Interviewer: The target is phosphatidylethanolamine-binding protein from Pantoea: MKKLLCAMMLATLPATTLAASVFTLQSKDFSDNALLDKKFAGANKSNPSCTGENISPELNWSAVPAGTRSLALLMTDPVGAKGQGVTHMVAYNIAPDRSAFAQGELTQGKGYTGGKNTPGTQHYYGPCPPAGSGLHHYNFVLIATDLPAGQLKAGLTQTELLSQLKGHAIGAASTVGRFSNE

The starting minibinder is: QIFSDDEIDEVIRFIKRQARLQFGDADSEEFLEDYPLFRALYSRFFRYYFGIDDDELFYFFLEQLSS

Backbone model:
């Protein structure tokens, strides 16, 4: 009869400092609150405030919330049109496992259902601020939703989309690009 | 940070306009039920455009809708 021995050498539990994963939206084309390149500005020969090429910037994101079943993306100038706000981009039904839009991809209408922006188009409409109106802040917001991708019909306005997302938004991430035509 | 009376009025007008455009009625109780979505949409914009970088200050402006 010999009871041998377990010296439990306690490995101290590492205090695993789990860095909280934060739902984050960023771009390879601009830093948060930085100036947007002119090529990302709107292109419209009939509007002298549209001085760019209408190329959508690259967007990427990480740490999408658990339970996300689709994403929505808004781009707005909340004080544009003399404080009424301008919706530049309404995108939804984005696959929950998507992690980026390449440069130009939002302009091309790929990988999302297009909603109606302020000019009445259903793709990326770049900055067109009037000359002398100062710096405009273009707010990019990615909303994680529990609505299945493909559920929402095309052509929703920002207001109609937000009405559909009421009670379904489970997280959001944002970044800001600035632009002026001087 | 110190806000002028004109800056305070500008922020309140903005919030009232956005509440009506995005959520219909700007009634304080109904609007506060949607506060997490409104905050998610506008928090960075408030930081950079209005200089509102404190959640308590942001919430202070939203509460002005309830009076």

Designer: All structures and binding effects here are computed predictions, not experimental measurements.

Interviewer: What happens with the binder replacements F14L, R17H and R44E?

Designer: The result is expected to be a much weaker binder, with no reliable pose. R44 forms a salt bridge with target D32 and hydrogen bonds to S174, so glutamate probably brings repulsion. F14's contacts with target P78 and V79, and R17's with G83 and Q84, are also at stake.

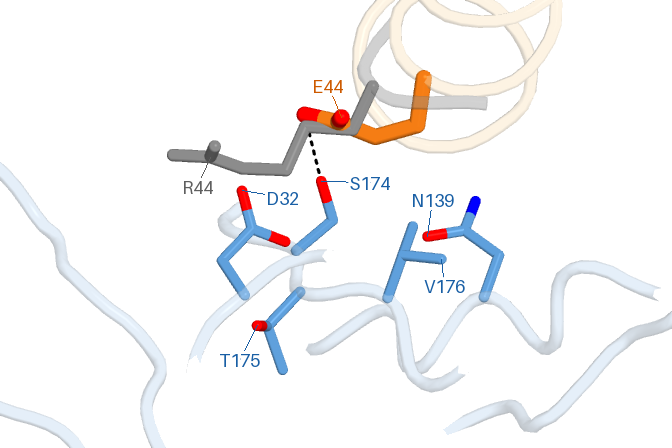
R44E near target D32 and S174, with the old side chain gray, the new one orange and target residues blue. Each close-up shows one of several predicted models, with close polar atoms joined by dashes; the text follows the consensus of the predictions, so the two can differ.

Interviewer: And Q22R, E30I and Y42L?

Designer: Again, a much weaker binder is expected, and it finds no convincing placement. Q22 originally hydrogen bonds to target Q158 and touches L162, while Y42 rests on target P78. Disturbing either could matter; E30 only grazes the target.

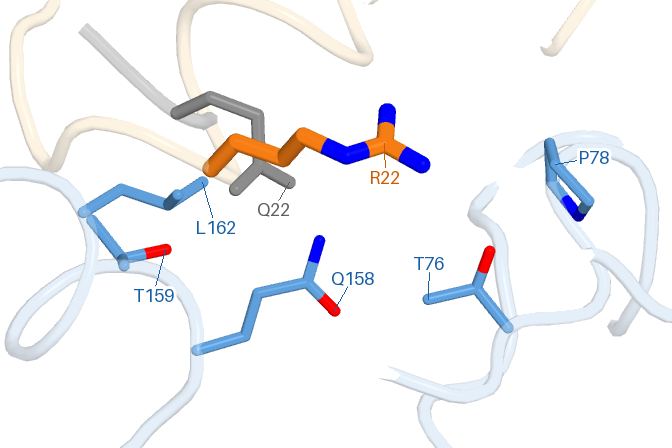
Q22R laid onto the earlier pose, near target Q158 and L162.

Interviewer: What about Q22F, P36I and L62Y?

Designer: This is expected to be a stronger binder and becomes the best design so far. F22 trades glutamine's hydrogen bond for packing against target G85 and V86, and its backbone bonds to T159. I36 reaches target A169 and G171, where proline made no lasting contact. Added nonpolar packing plausibly helps, while Y62 stays off the interface.

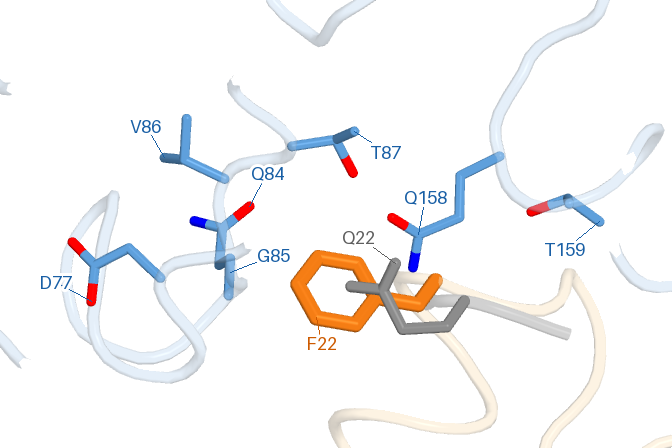
Q22F near target G85, V86 and T159, with the old binder laid onto the new pose.

Interviewer: Building on that, F23Y, R44K and F45P?

Designer: We expect a stronger binder, so all three carry forward. K44 keeps the salt bridge to target D32 and the bond to S174's backbone. Y23 touches target L162 as phenylalanine did, and P45 keeps target P78 while exchanging V79 for N139. These contacts don't clearly explain the gain.

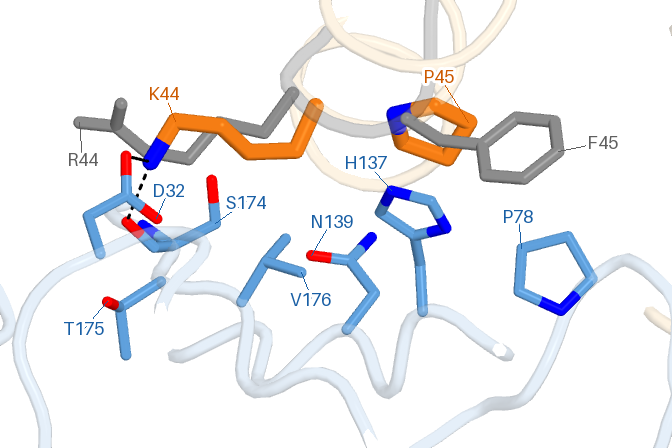
R44K and F45P near target D32, P78, N139 and S174.

Interviewer: Next, F22Y, E33S and L37H?

Designer: That combination is expected to be a much weaker binder, without a dependable pose. Serine cannot keep E33's salt bridge to target K166, and histidine puts a polar ring where L37 meets the nonpolar target residues I143, L165 and A169. Tyrosine's hydroxyl may also fit poorly at 22.

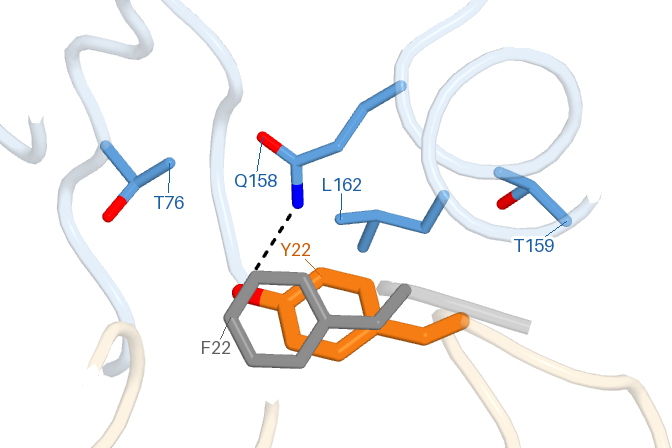
F22Y near target Q158, T159 and L162.

Interviewer: How do S28G, R39Y and F46L fare?

Designer: They give what is expected to be a stronger binder, now the best design so far. Y39 merely brushes target A172, and positions 28 and 46 have no stable contact before or after. Elsewhere, F22 gains target T76 and P78, so the benefit may come indirectly from how the binder sits.

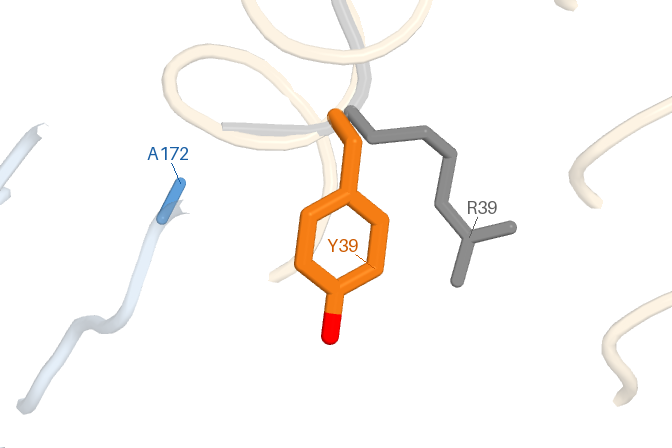
R39Y near target A172.

Interviewer: Then F22T, F31D and A40L?

Designer: A much weaker binder is expected, with no trustworthy pose. Threonine is probably too small to replace F22, which spans target T76, P78, G85, V86, T87 and Q158. Aspartate removes the loop ring lying on target L162, S163 and K166, and leucine may crowd A40's spot against target I143.

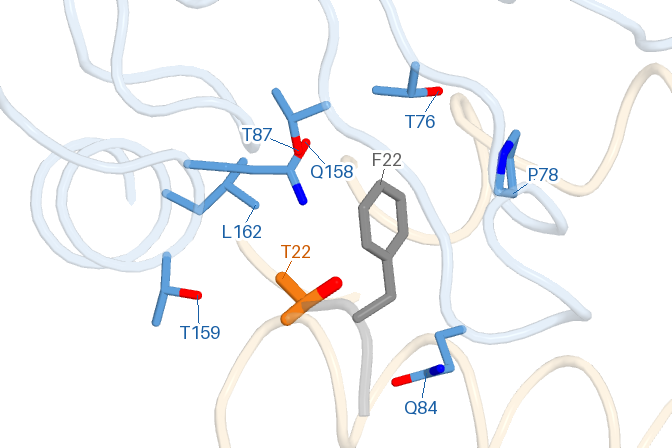
F22T laid onto the earlier pose, near target T76, P78, T87 and Q158.

Interviewer: What do Y23F, L37E and P45F do?

Designer: They are expected to make a much weaker binder, in a different pose. E37 hardly reaches target A169, suggesting that a charge doesn't suit leucine's nonpolar patch. F23 loses tyrosine's contacts with target Q158 and T159. F45 does settle against target P78, H137 and N139, but that doesn't rescue the design.

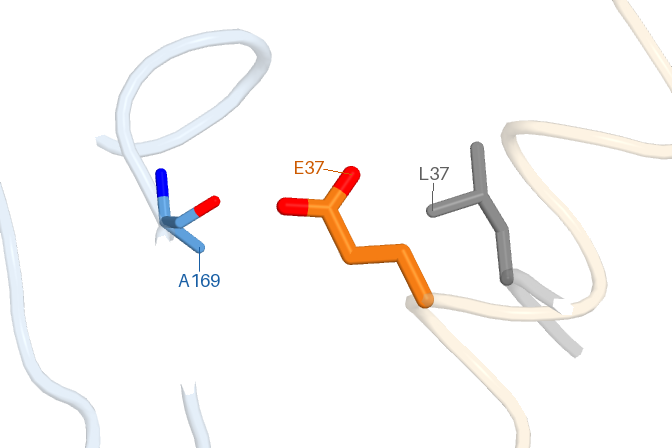
L37E near target A169, with the old binder laid onto the new pose.

Interviewer: And F14Y, E30A and Y48F?

Designer: This one is expected to be a weaker binder. F48 keeps its ring against target N33, H137 and V176 but lacks the hydroxyl that bonded to D32, a plausible cost. Y14 only skims target V79, where phenylalanine packed. A30 retains the hydrogen bond to target K166, since that uses the binder's backbone.

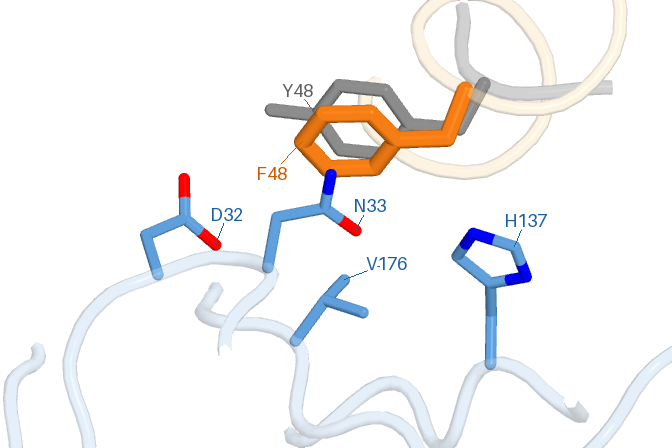
Y48F near target D32, N33, H137 and V176.

Interviewer: What about E30P, I36V and L41G?

Designer: The expectation is a much weaker binder. P30 loses that backbone bond to target K166. G41 gives up leucine's packing on target L162, and glycine may also loosen the second helix. V36 still covers target A169, I170 and G171, making it the least obvious cause.

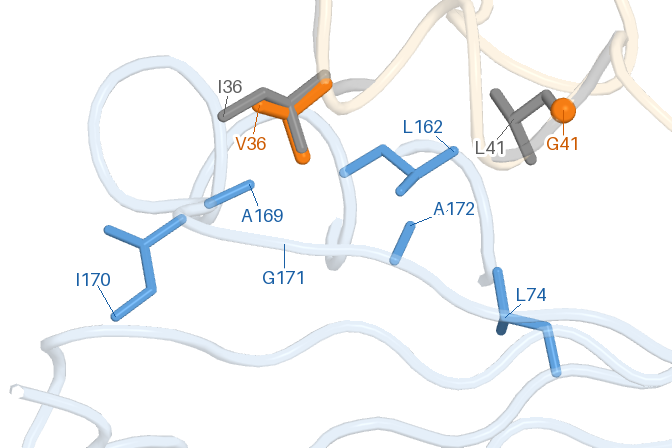
I36V and L41G near target L162, A169, I170 and G171.

Interviewer: Suppose we take V11I, Y23K and F31I?

Designer: Expect a much weaker binder, with a shifted pose. K23 loses tyrosine's hold on target Q158 and T159, while I31 keeps target L162 and S163 but drops K166. Broad rings may cover this target helix better. Position 11 stays clear of the target.

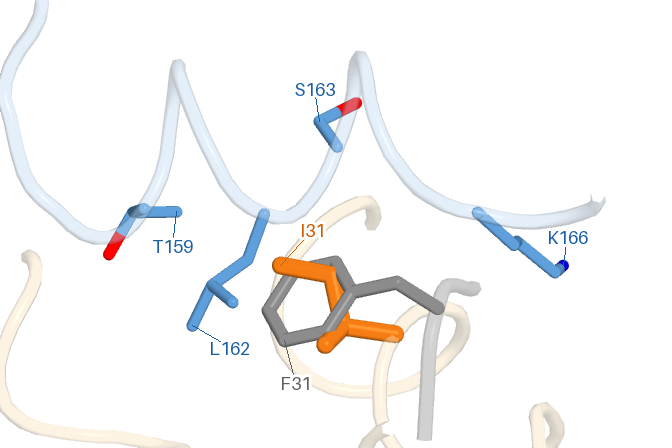
F31I near target L162, S163 and K166.

Interviewer: And Y23D, L37E and Y39S?

Designer: This too is expected to be a much weaker binder. The pose moves, and none of the new residues keeps a steady contact. Carboxylates are costly to bury, which may explain why D23 leaves target Q158 and E37 leaves target I143, L165 and A169.

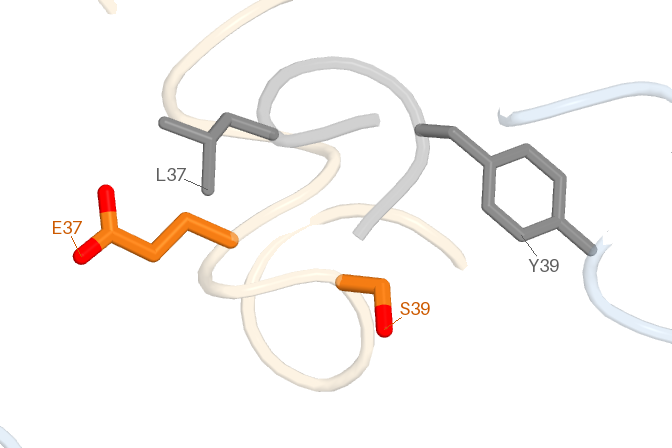
L37E and Y39S, with the old binder laid onto the new pose and no target residue close enough to draw.

Interviewer: How about Y23F, Y35P and K44R?

Designer: A weaker binder is expected, though the contacts offer little explanation. F23 retains target Q158 and T159, and R44 retains target D32, S174 and V176. Position 35 makes no steady contact either way, but proline might disturb the second helix. Nearby, F31 loses target K166.

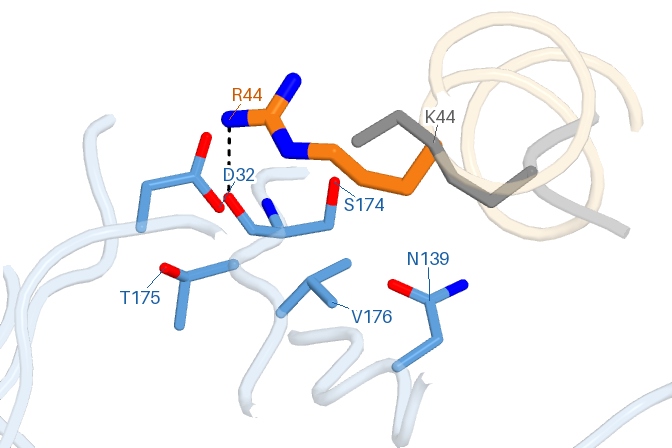
K44R near target D32, S174 and V176.

Interviewer: What comes of Q18N, F22Y and E30H?

Designer: The variant is expected to be a much weaker binder, and its pose shifts. The shorter N18 loses the hydrogen bond to target P78's backbone. Y22 leaves phenylalanine's site for target L162 and K166, again hinting that a hydroxyl is unwelcome there. H30 touches target G167 instead of bonding to K166.

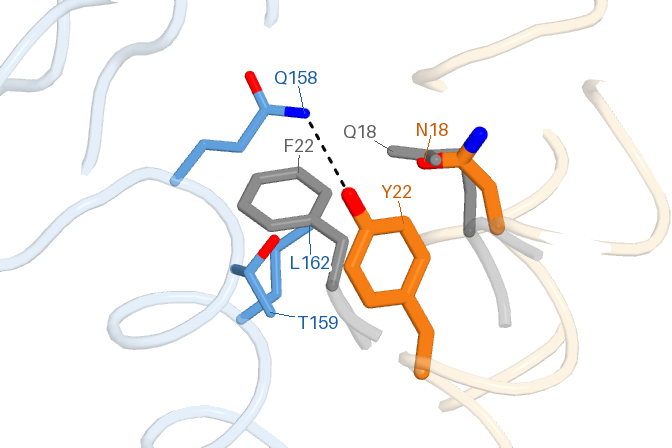
F22Y and Q18N near target Q158, T159 and L162, with the old binder laid onto the new pose.

Interviewer: And F22K, L37I and K44Q?

Designer: Together they yield what is expected to be a much weaker binder, sitting differently. K22 only grazes the target around P78 and G85, where the ring packed broadly. I37 moves from leucine's patch to target L162. Neutral Q44 loses the salt bridge to target D32 and touches N139 instead.

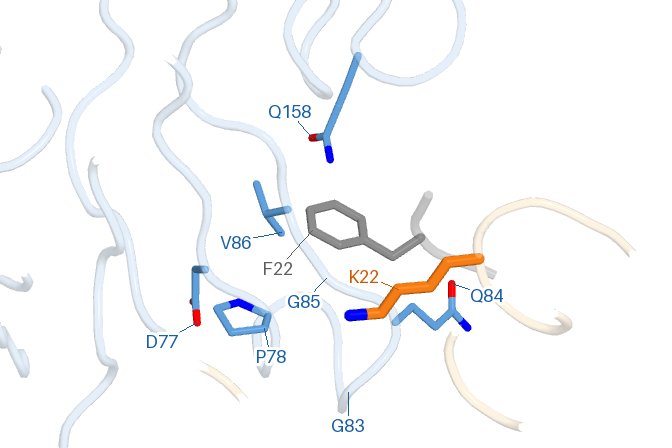
F22K near target P78, G83, Q84 and G85.

Interviewer: What of D34M, I36L and L37M?

Designer: We expect a much weaker binder, also displaced. M34 loses aspartate's hydrogen bond to target G167's backbone. L36 slides from target A169 and I170 toward A172, and M37 loses target L165. Both remain hydrophobic, so shape may matter as well.

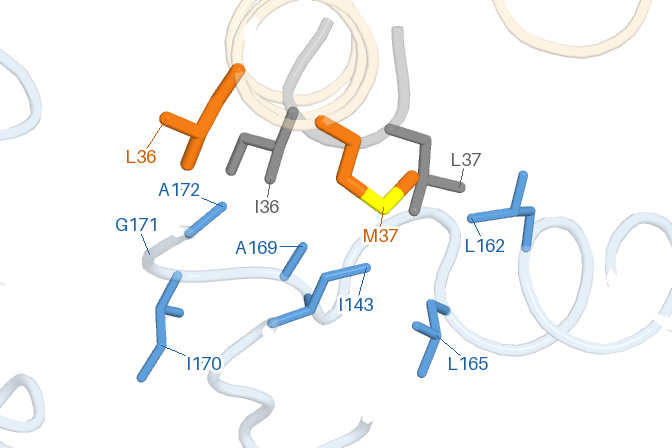
L37M and I36L near target I143, L165, A169 and G171.

Interviewer: And F14L, L37I and L41W?

Designer: These are expected to produce a much weaker binder. L14 loses target V79, and I37 loses target L165. W41 swaps target L162 for T76 and Q158, which F22 also touches, and its backbone bonds to N139. Its bulk may intrude, since F22 loses target V86 and T87.

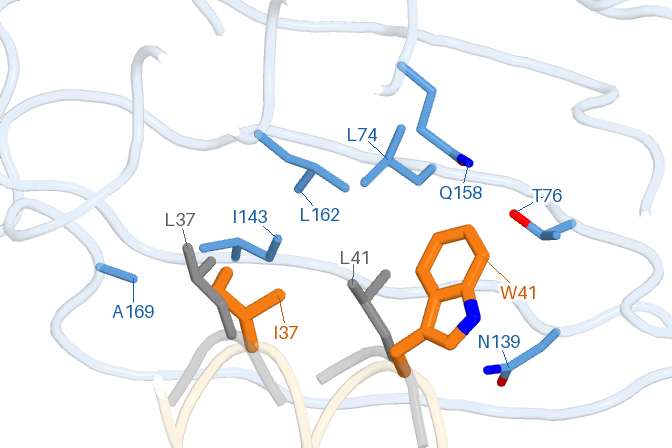
L41W and L37I near target T76, I143, Q158 and A169.

Interviewer: Which design comes out best overall?

Designer: The one from round six, carrying Q22F, F23Y, S28G, P36I, R39Y, R44K, F45P, F46L and L62Y. It is expected to be a much stronger binder than the start, with a confidently modelled interface. Its sequence is: QIFSDDEIDEVIRFIKRQARLFYGDADGEEFLEDYILFYALYSKPLRYYFGIDDDELFYFFYEQLSS

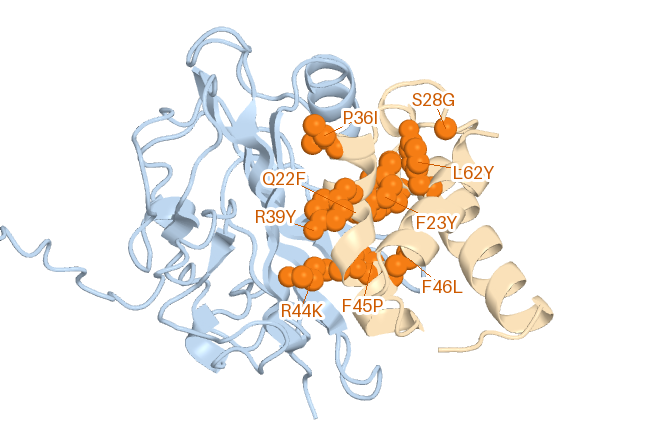
The final complex, with the target pale blue, the binder pale orange and changed side chains as orange spheres.

Interviewer: What does this target want from a binder?

Designer: Replacements always came together, so individual roles are inferred. The predictions favor phenylalanine at binder position 22, across target T76, P78 and G85 to T87, with rings at 14, 23 and 31 alongside. They favor I36, L37, a small A40 and L41 against the nonpolar surface around target I143, L162, L165 and A169.

For polar anchors, they favor a positive charge at 44 and tyrosine at 48, both facing target D32, with Q18 and D34 bonding to the target's backbone. They disfavor charged or polar replacements at 22 and 37, acidic or neutral ones at 44, and drastic size changes at 41. Even similar hydrophobic substitutes for L37 appear only in designs predicted to bind more weakly.